# Editing a nanobody against an HMA domain-containing protein

The starting design is a 118-residue nanobody modelled against a largely helical surface of an HMA domain-containing protein from a Sphingobacteriales bacterium.

Target sequence: MLEIFKTDVTNKEQASSIICLLNQHIPHCKVNFDLHDCDKILRVTGDSIPVNTIIKLISANGITCIQLN

Starting nanobody: EVQLQASGGGLVQPGGSLRLSCAASGIIGRVNWMSWYRQAPGKQREVVATIFANGGTLYQDSVEGRFTISRDMAKNTVYLQMNSLKPEDTAVYFCNAVILRGGIRQYWGQGTQVTVSS

Co-folded model of the target and the binder:
Amino acid sequence: MLEIFKTDVTNKEQASSIICLLNQHIPHCKVNFDLHDCDKILRVTGDSIPVNTIIKLISANGITCIQLN
Amino acid sequence: EVQLQASGGGLVQPGGSLRLSCAASGIIGRVNWMSWYRQAPGKQREVVATIFANGGTLYQDSVEGRFTISRDMAKNTVYLQMNSLKPEDTAVYFCNAVILRGGIRQYWGQGTQVTVSS
């Protein structure tokens, strides 16, 4: 399964910190950023993707995160 | 040089409370977040609670409403207030700090044992 999120991440260091955070809290999912995209797309793949948890985690770090579907 | 010292564990009856402390020393740069993890016998280490630099917090579903993570900026100390403790909370608890300094750096404290038993 694949879920895509629009974010307002501004640099590679913010993206790396979000990846670290998600790896800590949802270790069974794979995550990556497309920082070339103007929407700074976060991609999450896995068998069961906890969308609401992802939004909570990223928002708690002060970054906007909106599911795209 | 970064050192995390976790303390406050112990033996407590079900329904009881404990407060864990994690004192940090030697920190150079900005701490991005600090977390409490736990590891029960035969299980993988799991994140329990996280506090971010902006004060935002996050909890594992099983502890939300019972555990509170907080910090004292003057003492460089993070706390975990654990209320309404259950036998399934029995584990070794570890504190973790993540610092962004030319990359992601993680630091771990020694564990402190929490045992919830009648």

Residues are numbered sequentially along each chain, not by an antibody scheme. Structures and binding effects alike are computed rather than measured, and may be mistaken.

In CDR1, the binder's W33 lies across target S17, C20, L21 and Q24. Target Q24 forms hydrogen bonds with binder W33, Y37, N96 and Q106, while target H25 rests on framework V47 and hydrogen-bonds to T50 of CDR2. Also in CDR2, F52 covers target L21, A60 and N61, and L58 meets target K56 and L57. From CDR3, L100 reaches target E13, and I104 sits against target S16, S17 and C20.

Each step edits the incumbent, the best design so far.

## Step 1: S35->E, F52->W, N54->H

This variant is predicted to lose affinity, so the starting design stays. Binder S35 and N54 only graze the target, whereas F52 is well packed. The variant has no reliable pose, but tryptophan may crowd the phenylalanine's site, or glutamate may bring an unwelcome charge near target Q24.

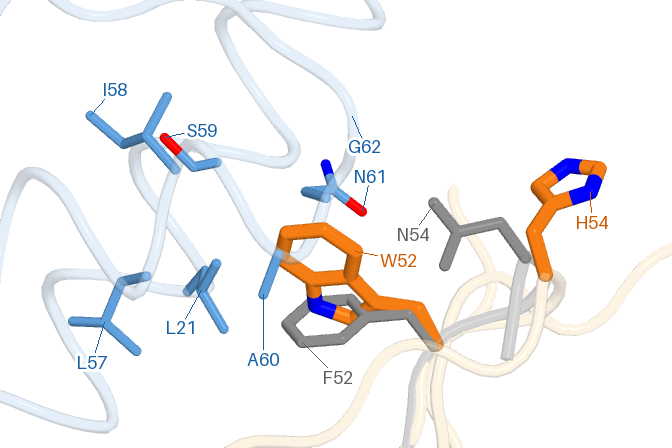
F52->W and N54->H laid onto the earlier pose near target L21, A60 and N61, with old side chains gray, new ones orange and target residues blue. These views use one predicted model apiece and draw its polar contacts as dashes; some don't hold up in repeat predictions, and the text doesn't count them.

## Step 2: N32->L, R101->Y

In this model, the pair appears to leave the nanobody far better at binding, and the variant becomes the incumbent. Binder position 32 brushes target S17 before and after, and position 101 finds no lasting partner as either residue. The contacts do not explain the gain, and neither edit can be credited alone.

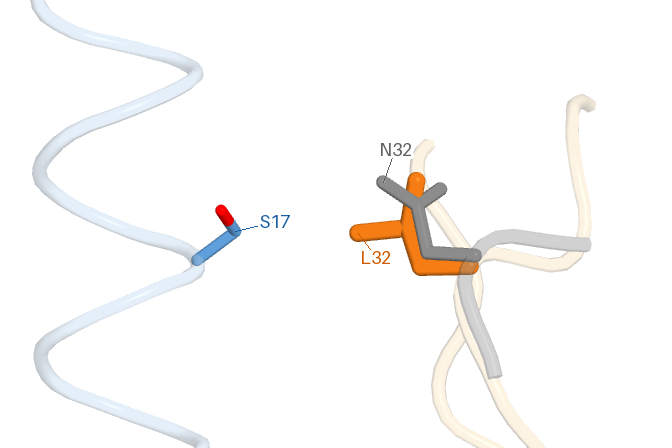
N32->L beside target S17.

## Step 3: L32->Y

It would seem that L32->Y leaves predicted affinity much lower, so L32 stays. Leucine makes only glancing contact with target S17, yet with tyrosine the binder cannot be placed with confidence. Perhaps this part of CDR1 has no room for a ring.

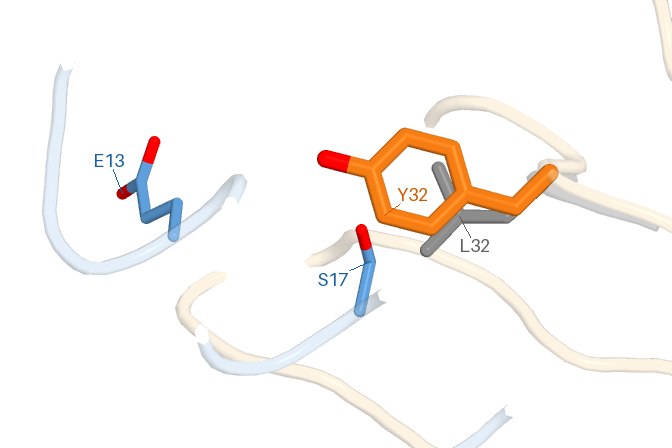
L32->Y with target E13 and S17.

## Step 4: W33->F, S35->Y, N96->H

Introduced together, these edits give a computed affinity that is badly compromised, and they are dropped. All three original residues adjoin target Q24, with W33 and N96 hydrogen-bonding to it. No dependable pose emerges, but phenylalanine lacks tryptophan's NH donor, and the two larger substitutes could crowd this polar network.

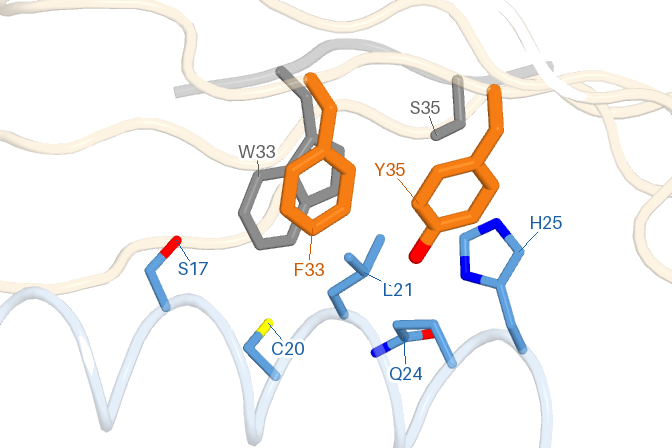
W33->F and S35->Y near target C20, L21 and Q24.

## Step 5: V98->D, I104->V

The variant is expected to lose much of its affinity, and the incumbent stands. Binder V98 and I104 both press against target C20; where their replacements sit is uncertain. Burying a charged aspartate against a largely nonpolar cysteine is a plausible cost.

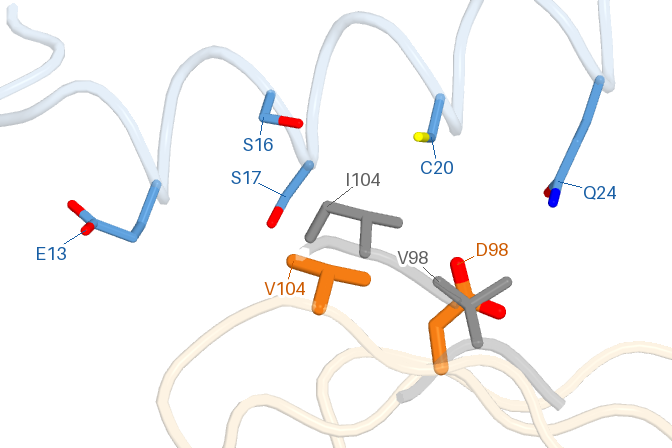
I104->V and V98->D near target S16, S17 and C20.

## Step 6: R30->Y, S35->N, L58->G

As modelled, these edits make the nanobody far worse at binding, and none is kept. Binder R30 has no stable contact and S35 skims target Q24, but L58 lies against target K56, L57 and A60. The variant's placement is unresolved; glycine would remove that packing and might loosen CDR2.

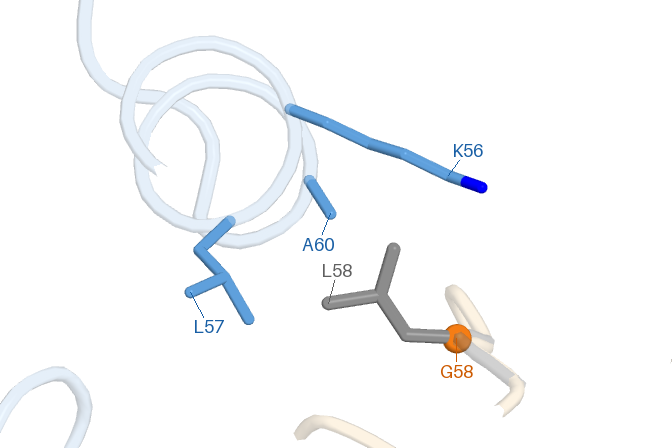
L58->G laid onto the earlier pose beside target K56, L57 and A60.

## Step 7: I28->T, G102->R, I104->V

Predicted affinity comes out higher, and all three edits enter the incumbent. Binder positions 28 and 102 make no persistent contact before or after. V104 meets target S16, S17 and C20 just as isoleucine does, so the contacts leave the gain unexplained. Valine's acceptance here does suggest that V98->D is the main liability in step 5.

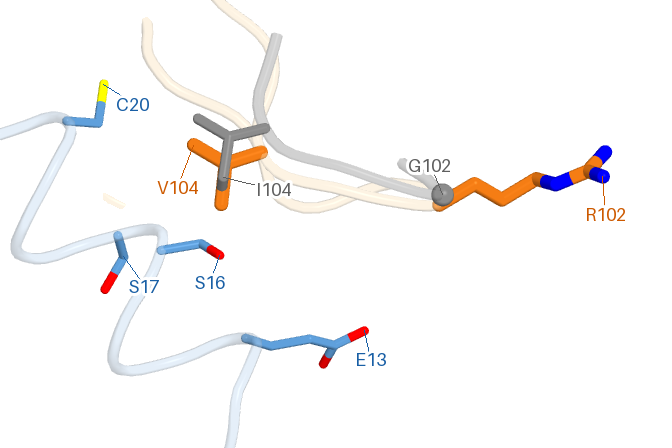
I104->V and G102->R with target E13, S16, S17 and C20.

## Step 8: W33->F, V104->I

These edits give a modelled affinity that is sharply reduced, and both are discarded. Binder position 104 keeps its partners. F33 still touches target C20 and L21 but loses S17 and Q24, including the hydrogen bond. That points to the missing tryptophan as the likelier cause, although the edits are not tested separately.

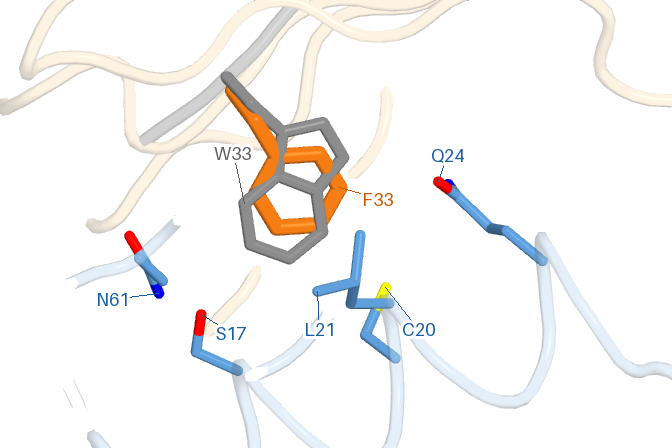
W33->F against target S17, C20, L21 and Q24.

## Step 9: F52->I

The F52->I variant is predicted to bind far more weakly, so F52 remains. The ring spans target L21, A60 and N61, while isoleucine reaches only A60. New packing between binder T50 and target H25 does not compensate. A broad, flat side chain seems necessary to bridge this patch.

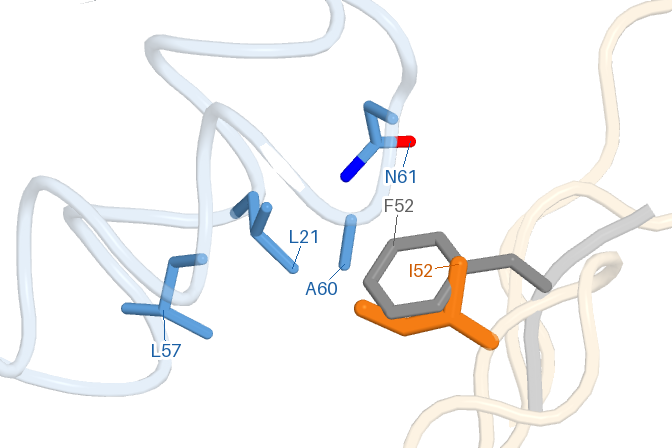
F52->I among target L21, L57, A60 and N61.

## Step 10: T50->I, N54->D, L100->P

In the model, this set leaves binding much poorer, and it is set aside. In the incumbent, T50 hydrogen-bonds to target H25, N54 lightly touches target A60, and L100 leans on target E13. The variant yields no trustworthy pose, but isoleucine lacks threonine's hydroxyl, and proline may distort CDR3.

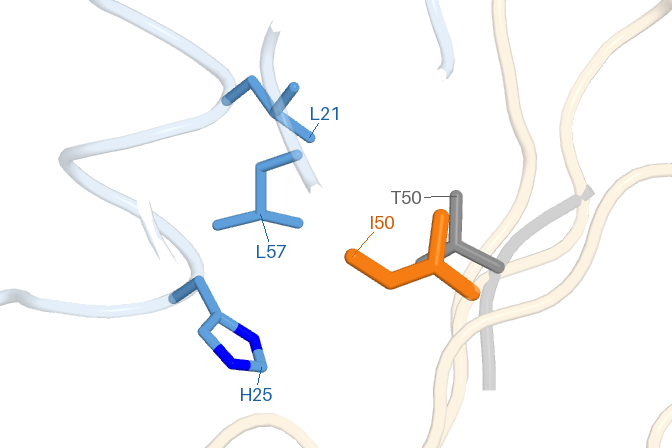
T50->I near target L21, H25 and L57.

## Step 11: W33->V, F52->Y

It would seem that these edits leave computed affinity far lower, and the incumbent holds. Both original rings contact target L21, and the new contacts cannot be assigned. Valine is probably too short to replace W33 and cannot supply its hydrogen bond to target Q24. The effect of tyrosine alone remains unknown.

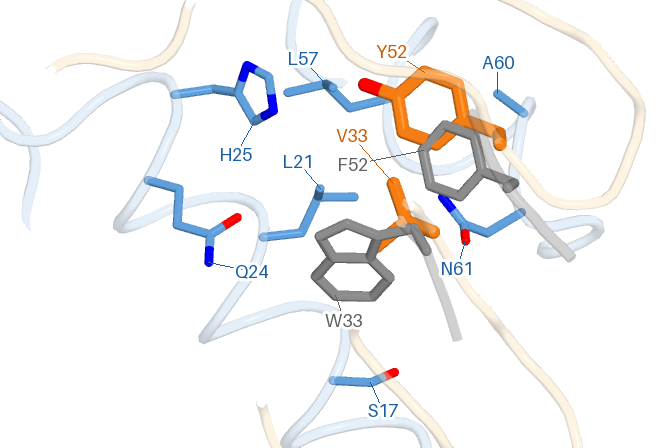
F52->Y and W33->V with target L21, Q24, A60 and N61.

## Step 12: L58->V

Introduced into the binder, L58->V gives an improved predicted affinity and is carried forward. Leucine touches target K56, L57 and A60, whereas valine keeps only L57. The shorter, beta-branched side chain may let CDR2 settle more comfortably. Touching more residues does not always mean a better fit.

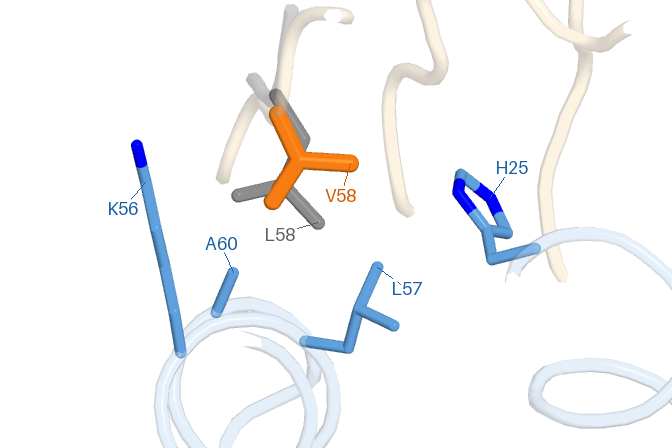
L58->V beside target H25, K56, L57 and A60.

## Step 13: T50->H, F52->W, V104->Q

This variant is expected to lose a great deal of affinity and is not adopted. Binder H50 packs against target H25 without threonine's hydrogen bond. W52 keeps phenylalanine's partners and adds a hydrogen bond to the backbone of target L57. Q104 hydrogen-bonds to target S16 and retains C20 but loses S17.

Elsewhere, target K56 gains packing from binder V58 and a salt bridge with binder D61. However, binder V98 and Q106 lose their packing against target C20, and binder N54 loses the incumbent's hydrogen bond to the backbone of target A60. The new interactions apparently fail to repay these losses.

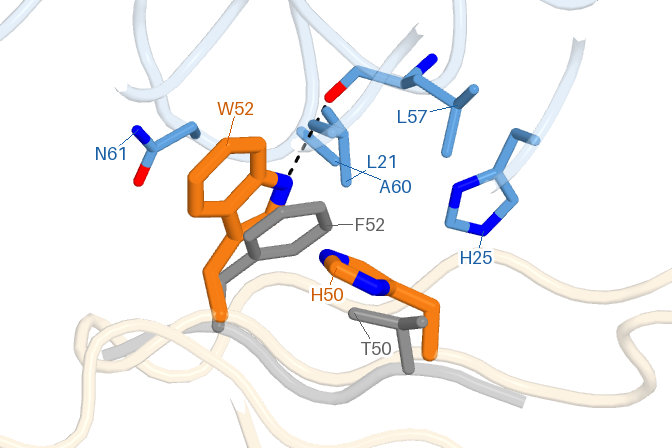
F52->W and T50->H with target L21, H25, L57 and A60.

## Step 14: N54->D, T57->S, V104->F

The modelled nanobody appears far worse at binding, so nothing changes. Binder N54 hydrogen-bonds to the backbone of target A60, which binder T57 just grazes, and V104 fits against target S16, S17 and C20. With no settled pose, the causes are conjecture: aspartate lacks asparagine's donor group, and phenylalanine may overfill the valine's site.

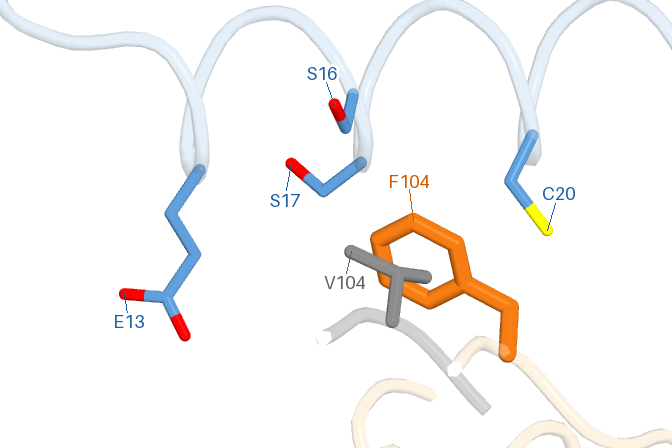
V104->F near target E13, S16, S17 and C20.

## Step 15: F52->W, V58->L, V98->F

Predicted affinity ends up much lower, and the incumbent is retained. All three edits enlarge side chains that are already packed: F52 on target L21, A60 and N61, V58 on target L57, and V98 on target C20. Crowding is a reasonable guess, though no clear pose confirms it. V58->L also undoes the favorable edit of step 12.

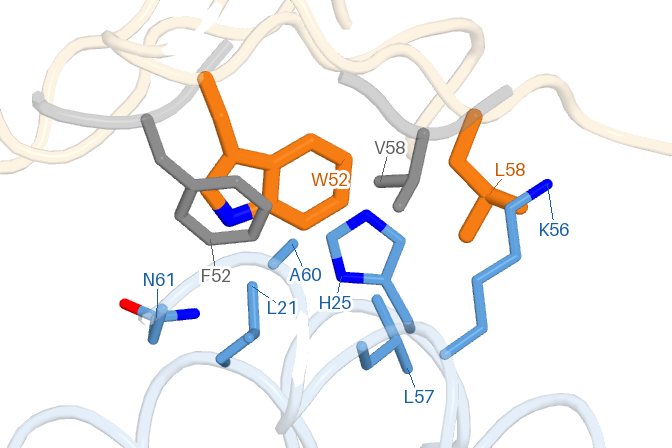
F52->W and V58->L near target L21, K56, L57 and A60.

## Step 16: L32->F, F52->V

Together these edits give a severely compromised computed affinity, and neither is kept. Binder L32 sits at the edge of target S17, and F52 covers target L21, A60 and N61. The new arrangement is uncertain, but the result echoes steps 3 and 9, where a ring at 32 and a smaller side chain at 52 each fare poorly alone.

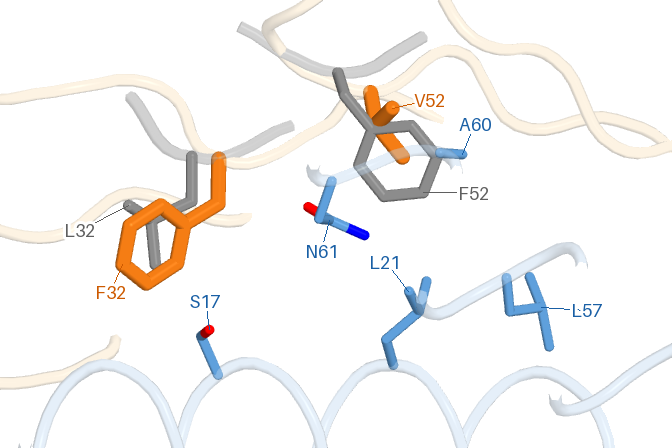
F52->V and L32->F with target S17, L21, A60 and N61.

## The resulting design

The best design is the incumbent from step 12, which carries I28->T, N32->L, L58->V, R101->Y, G102->R and I104->V. It is predicted to bind far better than the start, and its interface is modelled with confidence.

Final nanobody: EVQLQASGGGLVQPGGSLRLSCAASGITGRVLWMSWYRQAPGKQREVVATIFANGGTVYQDSVEGRFTISRDMAKNTVYLQMNSLKPEDTAVYFCNAVILYRGVRQYWGQGTQVTVSS

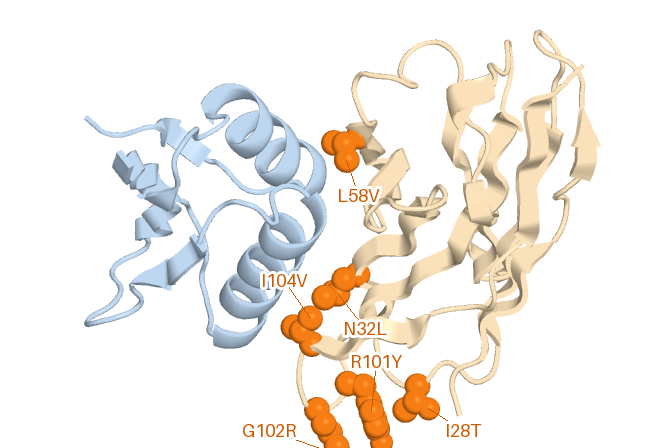
The final complex, with the target pale blue, the binder pale orange and side chains that differ from the start as orange spheres.

## What this target wants from a binder

The predictions favor two aromatic anchors around target L21: tryptophan at binder position 33, which combines broad packing with a hydrogen bond, and phenylalanine at 52. Compact nonpolar side chains surround them, with binder V98 and V104 on target C20 and binder V58 on target L57. Framework V47 on target H25 and binder L100 on target E13 extend the packing.

The favored design also keeps its polar partners. Binder W33, Y37, N96 and Q106 hydrogen-bond to target Q24, binder T50 to target H25, and binder N54 to the backbone of target A60. Framework E64 forms a salt bridge with target K56.

The clearest things to avoid, by these predictions, are shrinking binder F52 and replacing binder L32 with an aromatic residue. Combined edits also argue, less directly, against replacing W33 or T50, putting charge at 98, adding bulk at 98 or 104, and stripping position 58 to glycine. Loop positions with little direct contact still deserve attention, since predicted gains can come without any visible change in contacts.